Biochemist: The starting design is a 65-residue minibinder: MDEEIRALIEEYLKELGIKFNEYEKEVALDVVKNLAENNPGKTPRQLVERVLRKYKALRDAYRRR

Its target is a helix-turn-helix XRE-family like protein from Vibrio: MFALYLKQLRTEKGLTQRGLCTVLNLADKDFASIDSVTVSRWERGSTEPHITKAIKVLRVLTQDLRPFLSMIPTREQDDVISKLSYEKFESAVAGIRSASYVHTEAFHNDLIVEKTIDLQQDKNALQNIKNFIQTSKSGYPGLINLDFENLYRNKKLLLKLYINPNRNEFVGHNLAMLFNAQELAIELTTPHKTLPFYKAKGYSNKDPLAICSLSRFAANQQAFDRIHSDFVNYVASHSNIHFYYHYLHNEILLDYMVEIGAEKVGFDTPDKHGKIKIGKETFRNCLLKINTENILSRPEIIRLLKKKPKAEP

How does it sit?

Structural biologist: Every structure and effect on binding here is a computed estimate, not a measurement. Binder F20, in a loop, and Y23 and V27, on helix 2, cover the target's hydrophobic patch at A92, V93 and I96. That helix continues toward target N131 and T135, while helix 3 lies against target F89, E90, A99 and F107.

Biochemist: The first round swaps in L58A and A61F. Is it true that binding stays about the same?

Structural biologist: No, it is predicted to weaken. On helix 3, L58 touches target S98, A99 and E105 through F107; alanine reaches only F107. F61 touches just F107, as A61 does, so its bulk apparently fails to compensate. The starting design stays.

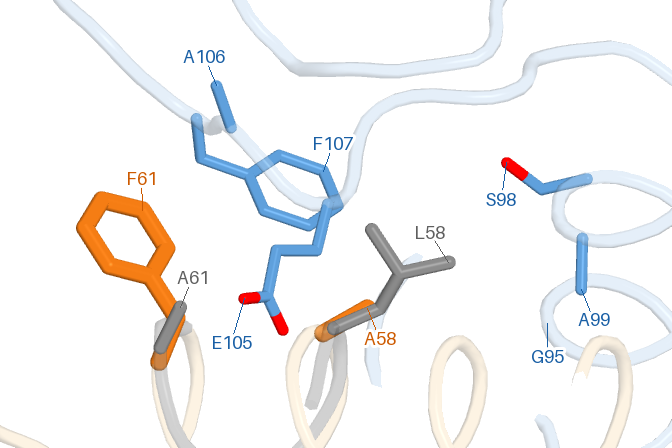
L58A and A61F near target S98, A99 and F107, with old side chains gray, new ones orange and target residues blue. These views use one predicted model apiece and draw its polar contacts as dashes; only those that persist from model to model count as bonds in the text.

Biochemist: How do V31W and N34V change affinity?

Structural biologist: They are predicted to raise it. On helix 2, V31 touches target I96 and T135, whereas tryptophan spreads across R97, S100, N131 and F132 and hydrogen-bonds to T135. V34 keeps the asparagine's contacts with target N131 and T135 and adds Q134. Broader packing plausibly helps, although binder R63 loses its salt bridge to target E90. Both swaps carry forward and share the credit.

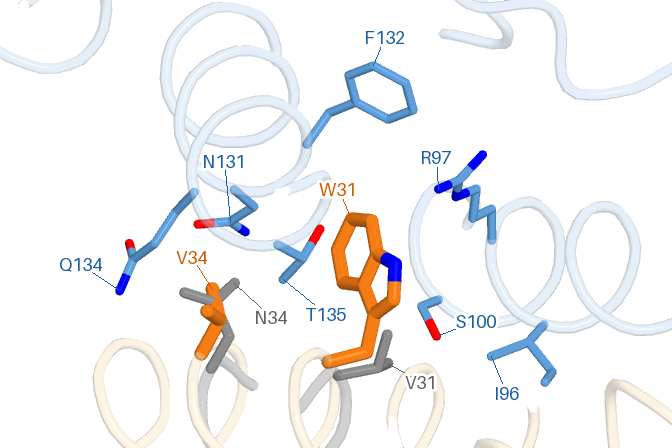
V31W and N34V near target R97, S100, N131 and T135.

Biochemist: Suppose K54V and A61V go in. What happens?

Structural biologist: Modelled binding weakens. K54, on helix 3, hydrogen-bonds to the target backbone at V102 and T104; valine packs nearby but has no side-chain donor. V61 also loses the alanine's contact with target F107. Either loss could matter.

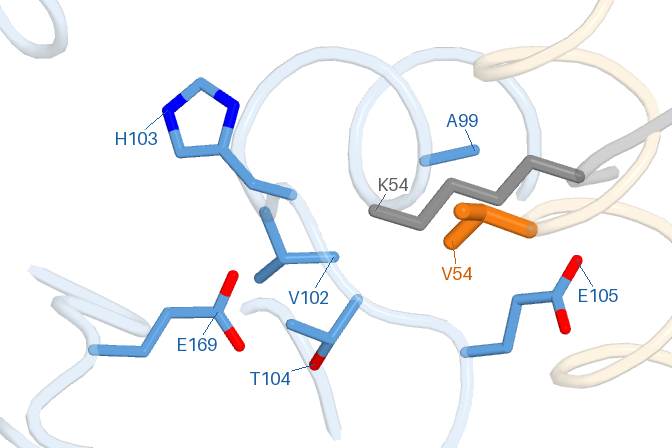
K54V near target A99, V102, T104 and E105.

Biochemist: Where does Y23D with Y62V rank against the best design so far?

Structural biologist: Far below it in predicted binding. Binder Y23 rests against target V93 and H273 and hydrogen-bonds to R284, while aspartate finds no lasting contact. On helix 3, Y62 covers target F89 and E90, but valine keeps only E90. The short replacements probably cannot reach as the rings do.

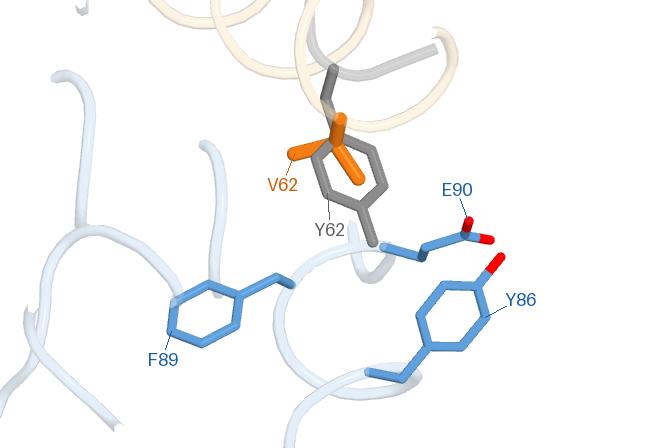
Y62V near target Y86, F89 and E90.

Biochemist: Which binds more strongly, Y23H with V27N or the best design so far?

Structural biologist: The best design so far, by a wide predicted margin. The variant cannot be placed reliably, so its contacts are unknown. Binder V27 normally meets target V93 and I96, likely poor company for a polar amide, and histidine may not reproduce the tyrosine's bond to target R284.

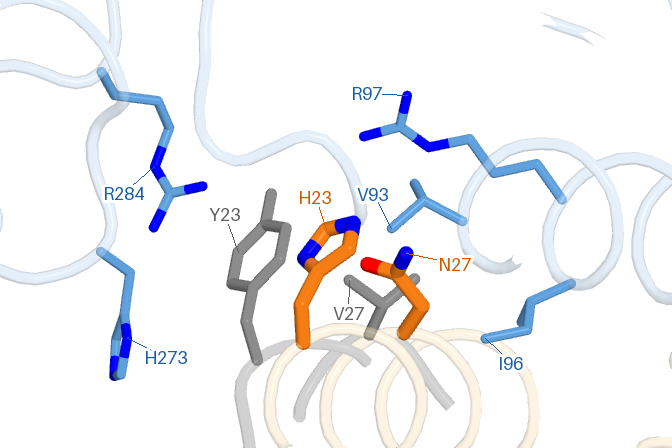
Y23H and V27N, laid onto the earlier pose, near target V93, I96 and R284.

Biochemist: L35V with Y62F leaves binding about equal. True or false?

Structural biologist: False; it is computed to be weaker. Binder L35 only grazes target S100, while valine packs against it. F62 keeps target F89 and E90 and adds Y86. However, binder W31 trades contacts and loses its hydrogen bond to target T135, which might offset those gains.

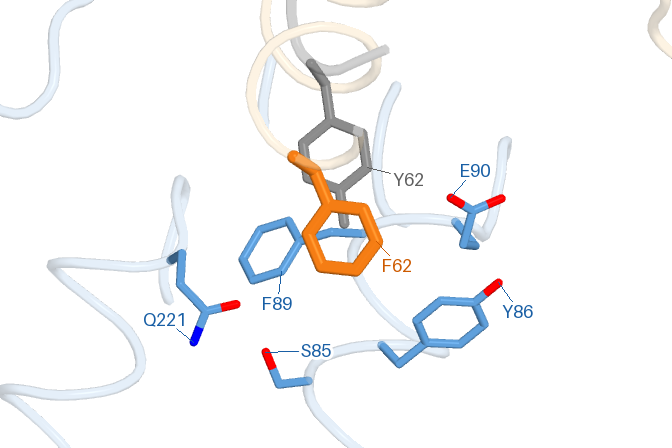
Y62F near target Y86, F89 and E90.

Biochemist: What do E24F and L58P do to affinity?

Structural biologist: They lower it sharply in the prediction, leaving no trustworthy pose. Beforehand, binder E24 touches target A92, and L58 touches target S98 and A99. Proline lacks the backbone hydrogen needed within helix 3 and may distort it, though the bulky phenylalanine could also contribute.

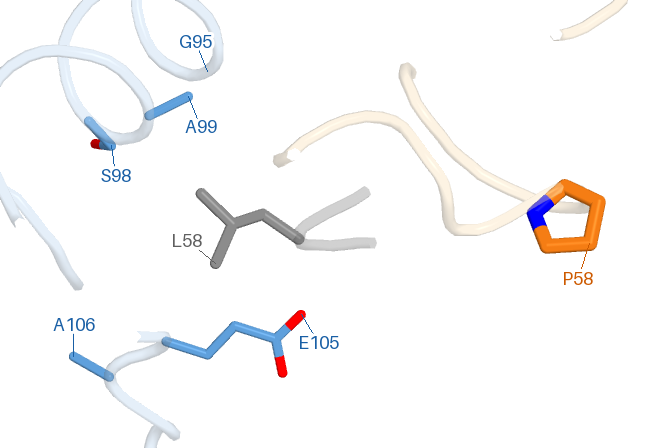
L58P, laid onto the earlier pose, near target S98 and A99.

Biochemist: Say V34I and N38L are introduced. What follows?

Structural biologist: Expected binding drops steeply, and the binder's placement becomes uncertain. On helix 2, N38 touches target Q127 and hydrogen-bonds to N131, a bond leucine cannot make. Isoleucine may also crowd the spot where V34 meets target N131, Q134 and T135.

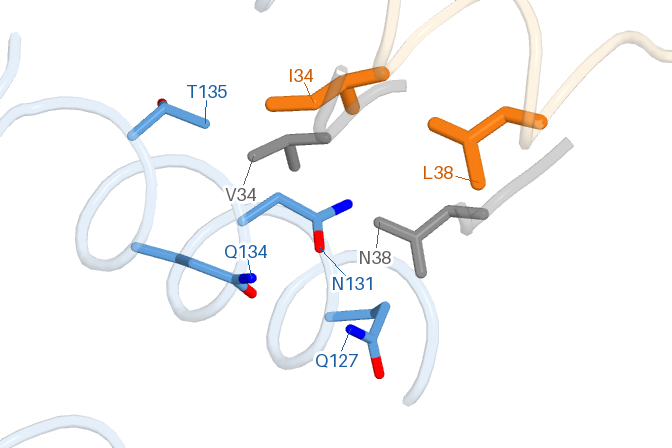
V34I and N38L near target Q127, N131, Q134 and T135.

Biochemist: How should I rank Y23D with Y62E?

Structural biologist: Far below the best design so far, as modelled. Binder D23 again loses the tyrosine's contacts, and E62 merely brushes target F89. Besides removing aromatic packing, this puts a negative charge near target E90, which may repel it.

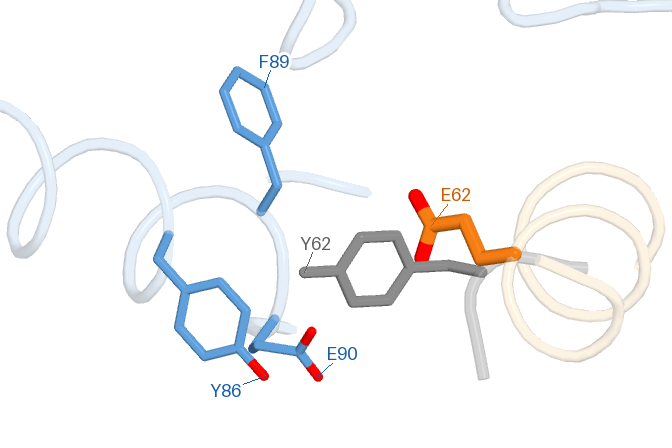
Y62E near target Y86, F89 and E90.

Biochemist: Set E24P with R65Q against the best design so far. Which is stronger?

Structural biologist: The variant is predicted to be. Binder P24 keeps the glutamate's contact with target A92 and adds V93. Proline is often tolerated near the start of a helix, as here, and its nonpolar ring may suit this patch. At the binder's tail, R65 skims target Q221, while glutamine has no stable partner. Neither swap is tested alone, and both carry forward.

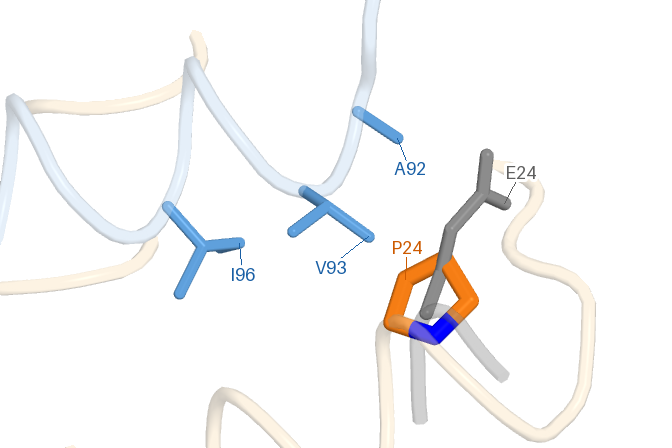
E24P near target A92, V93 and I96.

Biochemist: Is it fair to claim that A28K with D30P makes little difference?

Structural biologist: No, computed binding is far weaker, with no dependable pose. Binder A28 sits against target I96, and D30 against target T135. Lysine brings length and charge to a hydrophobic contact, while proline may disrupt the middle of helix 2.

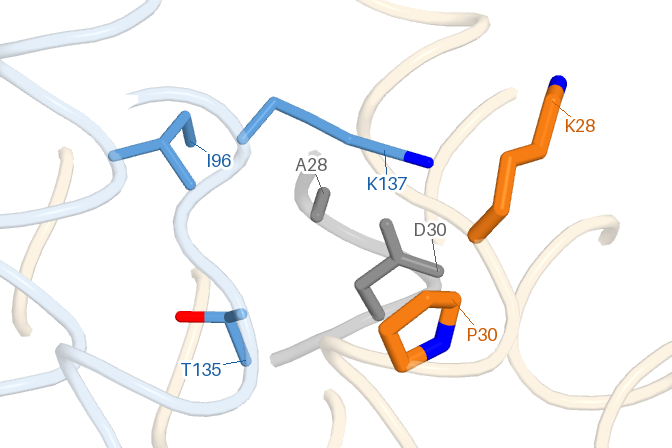
D30P and A28K, laid onto the earlier pose, near target I96, T135 and K137.

Biochemist: How does affinity respond to L35F and Y55W?

Structural biologist: It is predicted to fall a long way, and no clear arrangement emerges. Y55, on helix 3, fits against target A92, G95 and I96, while binder L35 hardly reaches target S100. Both swaps add bulk, so crowding is a reasonable guess.

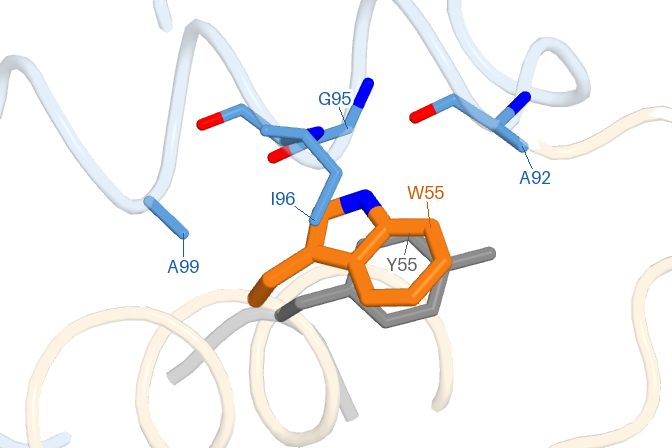
Y55W, laid onto the earlier pose, near target A92, G95 and I96.

Biochemist: What would happen with Y23E and K54V?

Structural biologist: Binding is expected to weaken greatly, and the new contacts cannot be read reliably. The swaps remove the ring that meets target V93, H273 and R284, along with the lysine that now bonds to the target backbone at A99 and V102. Both helices probably lose support.

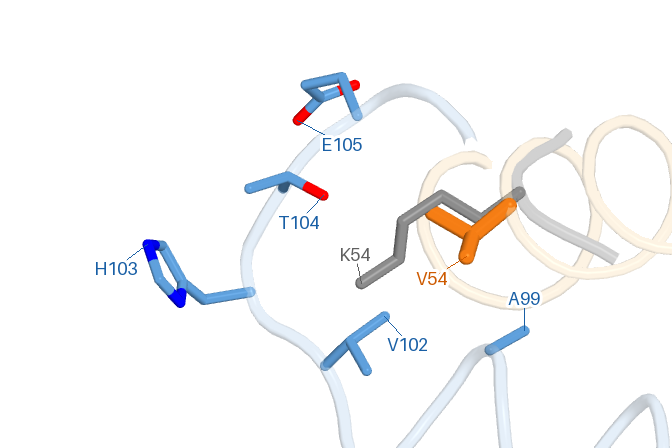
K54V, laid onto the earlier pose, near target A99, V102 and E105.

Biochemist: Where would you place Y62F with R63Q?

Structural biologist: Far below the best design so far in modelled binding. F62 again adds target Y86. But binder R63, whose salt bridge to target E90 is back in the best design so far, becomes a neutral residue that scarcely reaches it. Binder R59 lets go of E90 too. That suggests E90 matters, without isolating either swap.

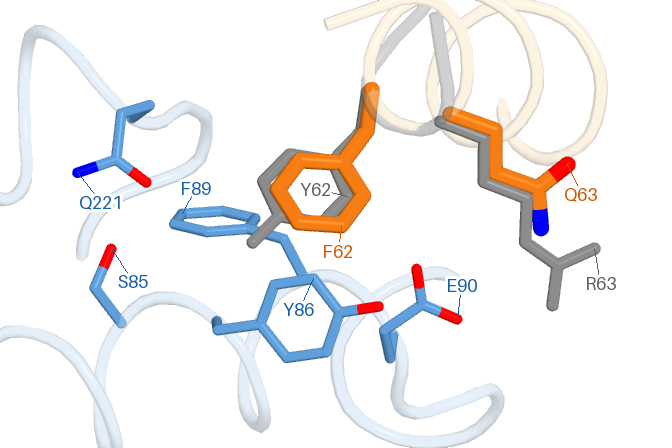
Y62F and R63Q near target Y86, F89 and E90.

Biochemist: Which holds the target better, F20R with R59G or the best design so far?

Structural biologist: The predictions strongly favor the best design so far, and give the variant no settled position. Arginine puts charge where binder F20 covers target A92 and I96. Glycine removes the R59 side chain, which bonds to the target backbone at E90 and S91, and may loosen helix 3.

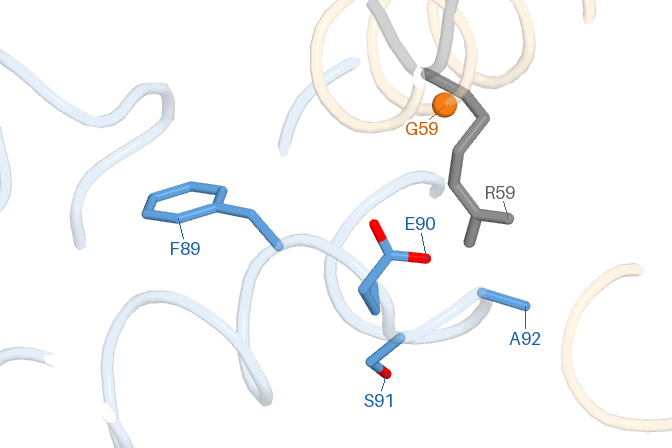
R59G, laid onto the earlier pose, near target E90 and S91.

Biochemist: True or false: F20L with Y23H matches the best design so far?

Structural biologist: False; predicted binding is much weaker, and the pose is unresolved. Leucine stays hydrophobic and histidine aromatic, but both are smaller than what they replace. They may fall short of target A92 and I96, and of V93, H273 and R284, respectively.

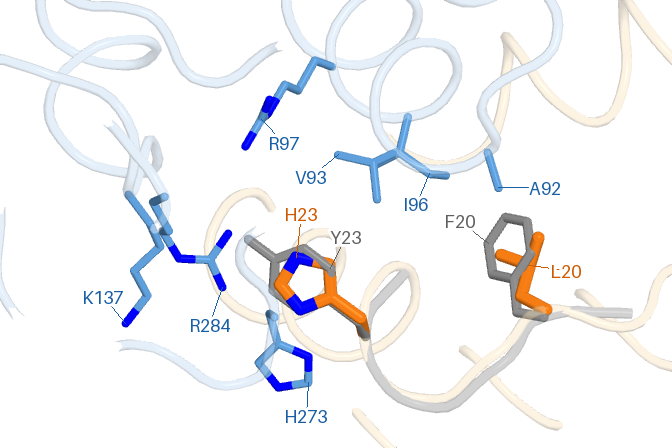
Y23H and F20L, laid onto the earlier pose, near target A92, I96, H273 and R284.

Biochemist: How do Y23D and A28V affect affinity?

Structural biologist: They greatly lower the computed affinity. Binder V28 touches target I96 just as alanine does, but D23 loses target H273 and R284 and only grazes V93. Binder F20 also slips off target I96. New hydrogen bonds from binder N21 and E22 apparently cannot compensate.

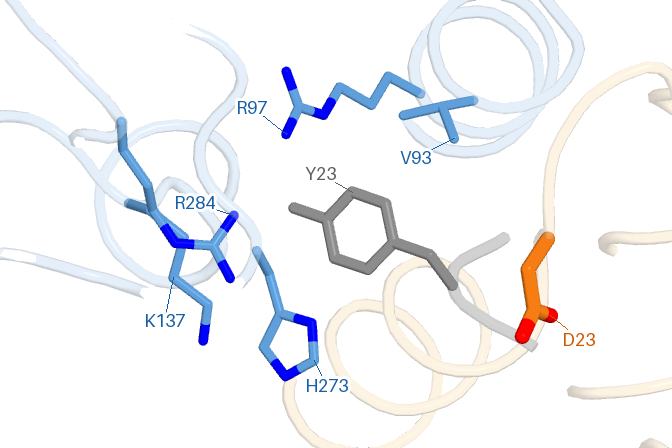
Y23D near target V93, H273 and R284.

Biochemist: Which design comes out best overall?

Structural biologist: The one carrying V31W, N34V, E24P and R65Q. It has a confidently modelled interface and is predicted to bind far better than the start: MDEEIRALIEEYLKELGIKFNEYPKEVALDWVKVLAENNPGKTPRQLVERVLRKYKALRDAYRRQ

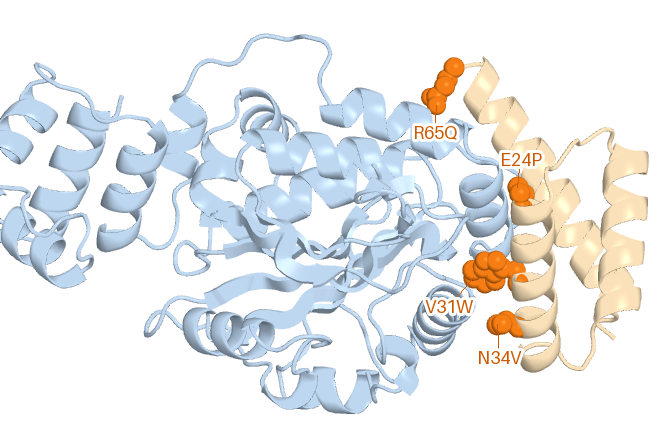
The final complex, with the target pale blue, the binder pale orange and side chains that differ from the start as orange spheres.

Biochemist: So what does this target want from a binder?

Structural biologist: The predictions favor hydrophobic cover over target A92, V93 and I96, supplied by binder F20, P24, V27, A28 and Y55, with tyrosine at 23 also reaching target H273 and R284. Further along helix 2, they favor a large aromatic at 31 paired with a compact valine at 34, and a hydrogen-bonding amide at 38. On helix 3, they favor packing from L58 and Y62, plus long basic side chains at 54, 59 and 63 for the target's backbone and E90.

Since the swaps come in pairs, individual preferences remain inferences. Still, the predictions argue against shrinking the interface aromatics, putting charged or polar groups against the hydrophobic patch, enlarging 35 and 55 together, or placing proline deep within a helix.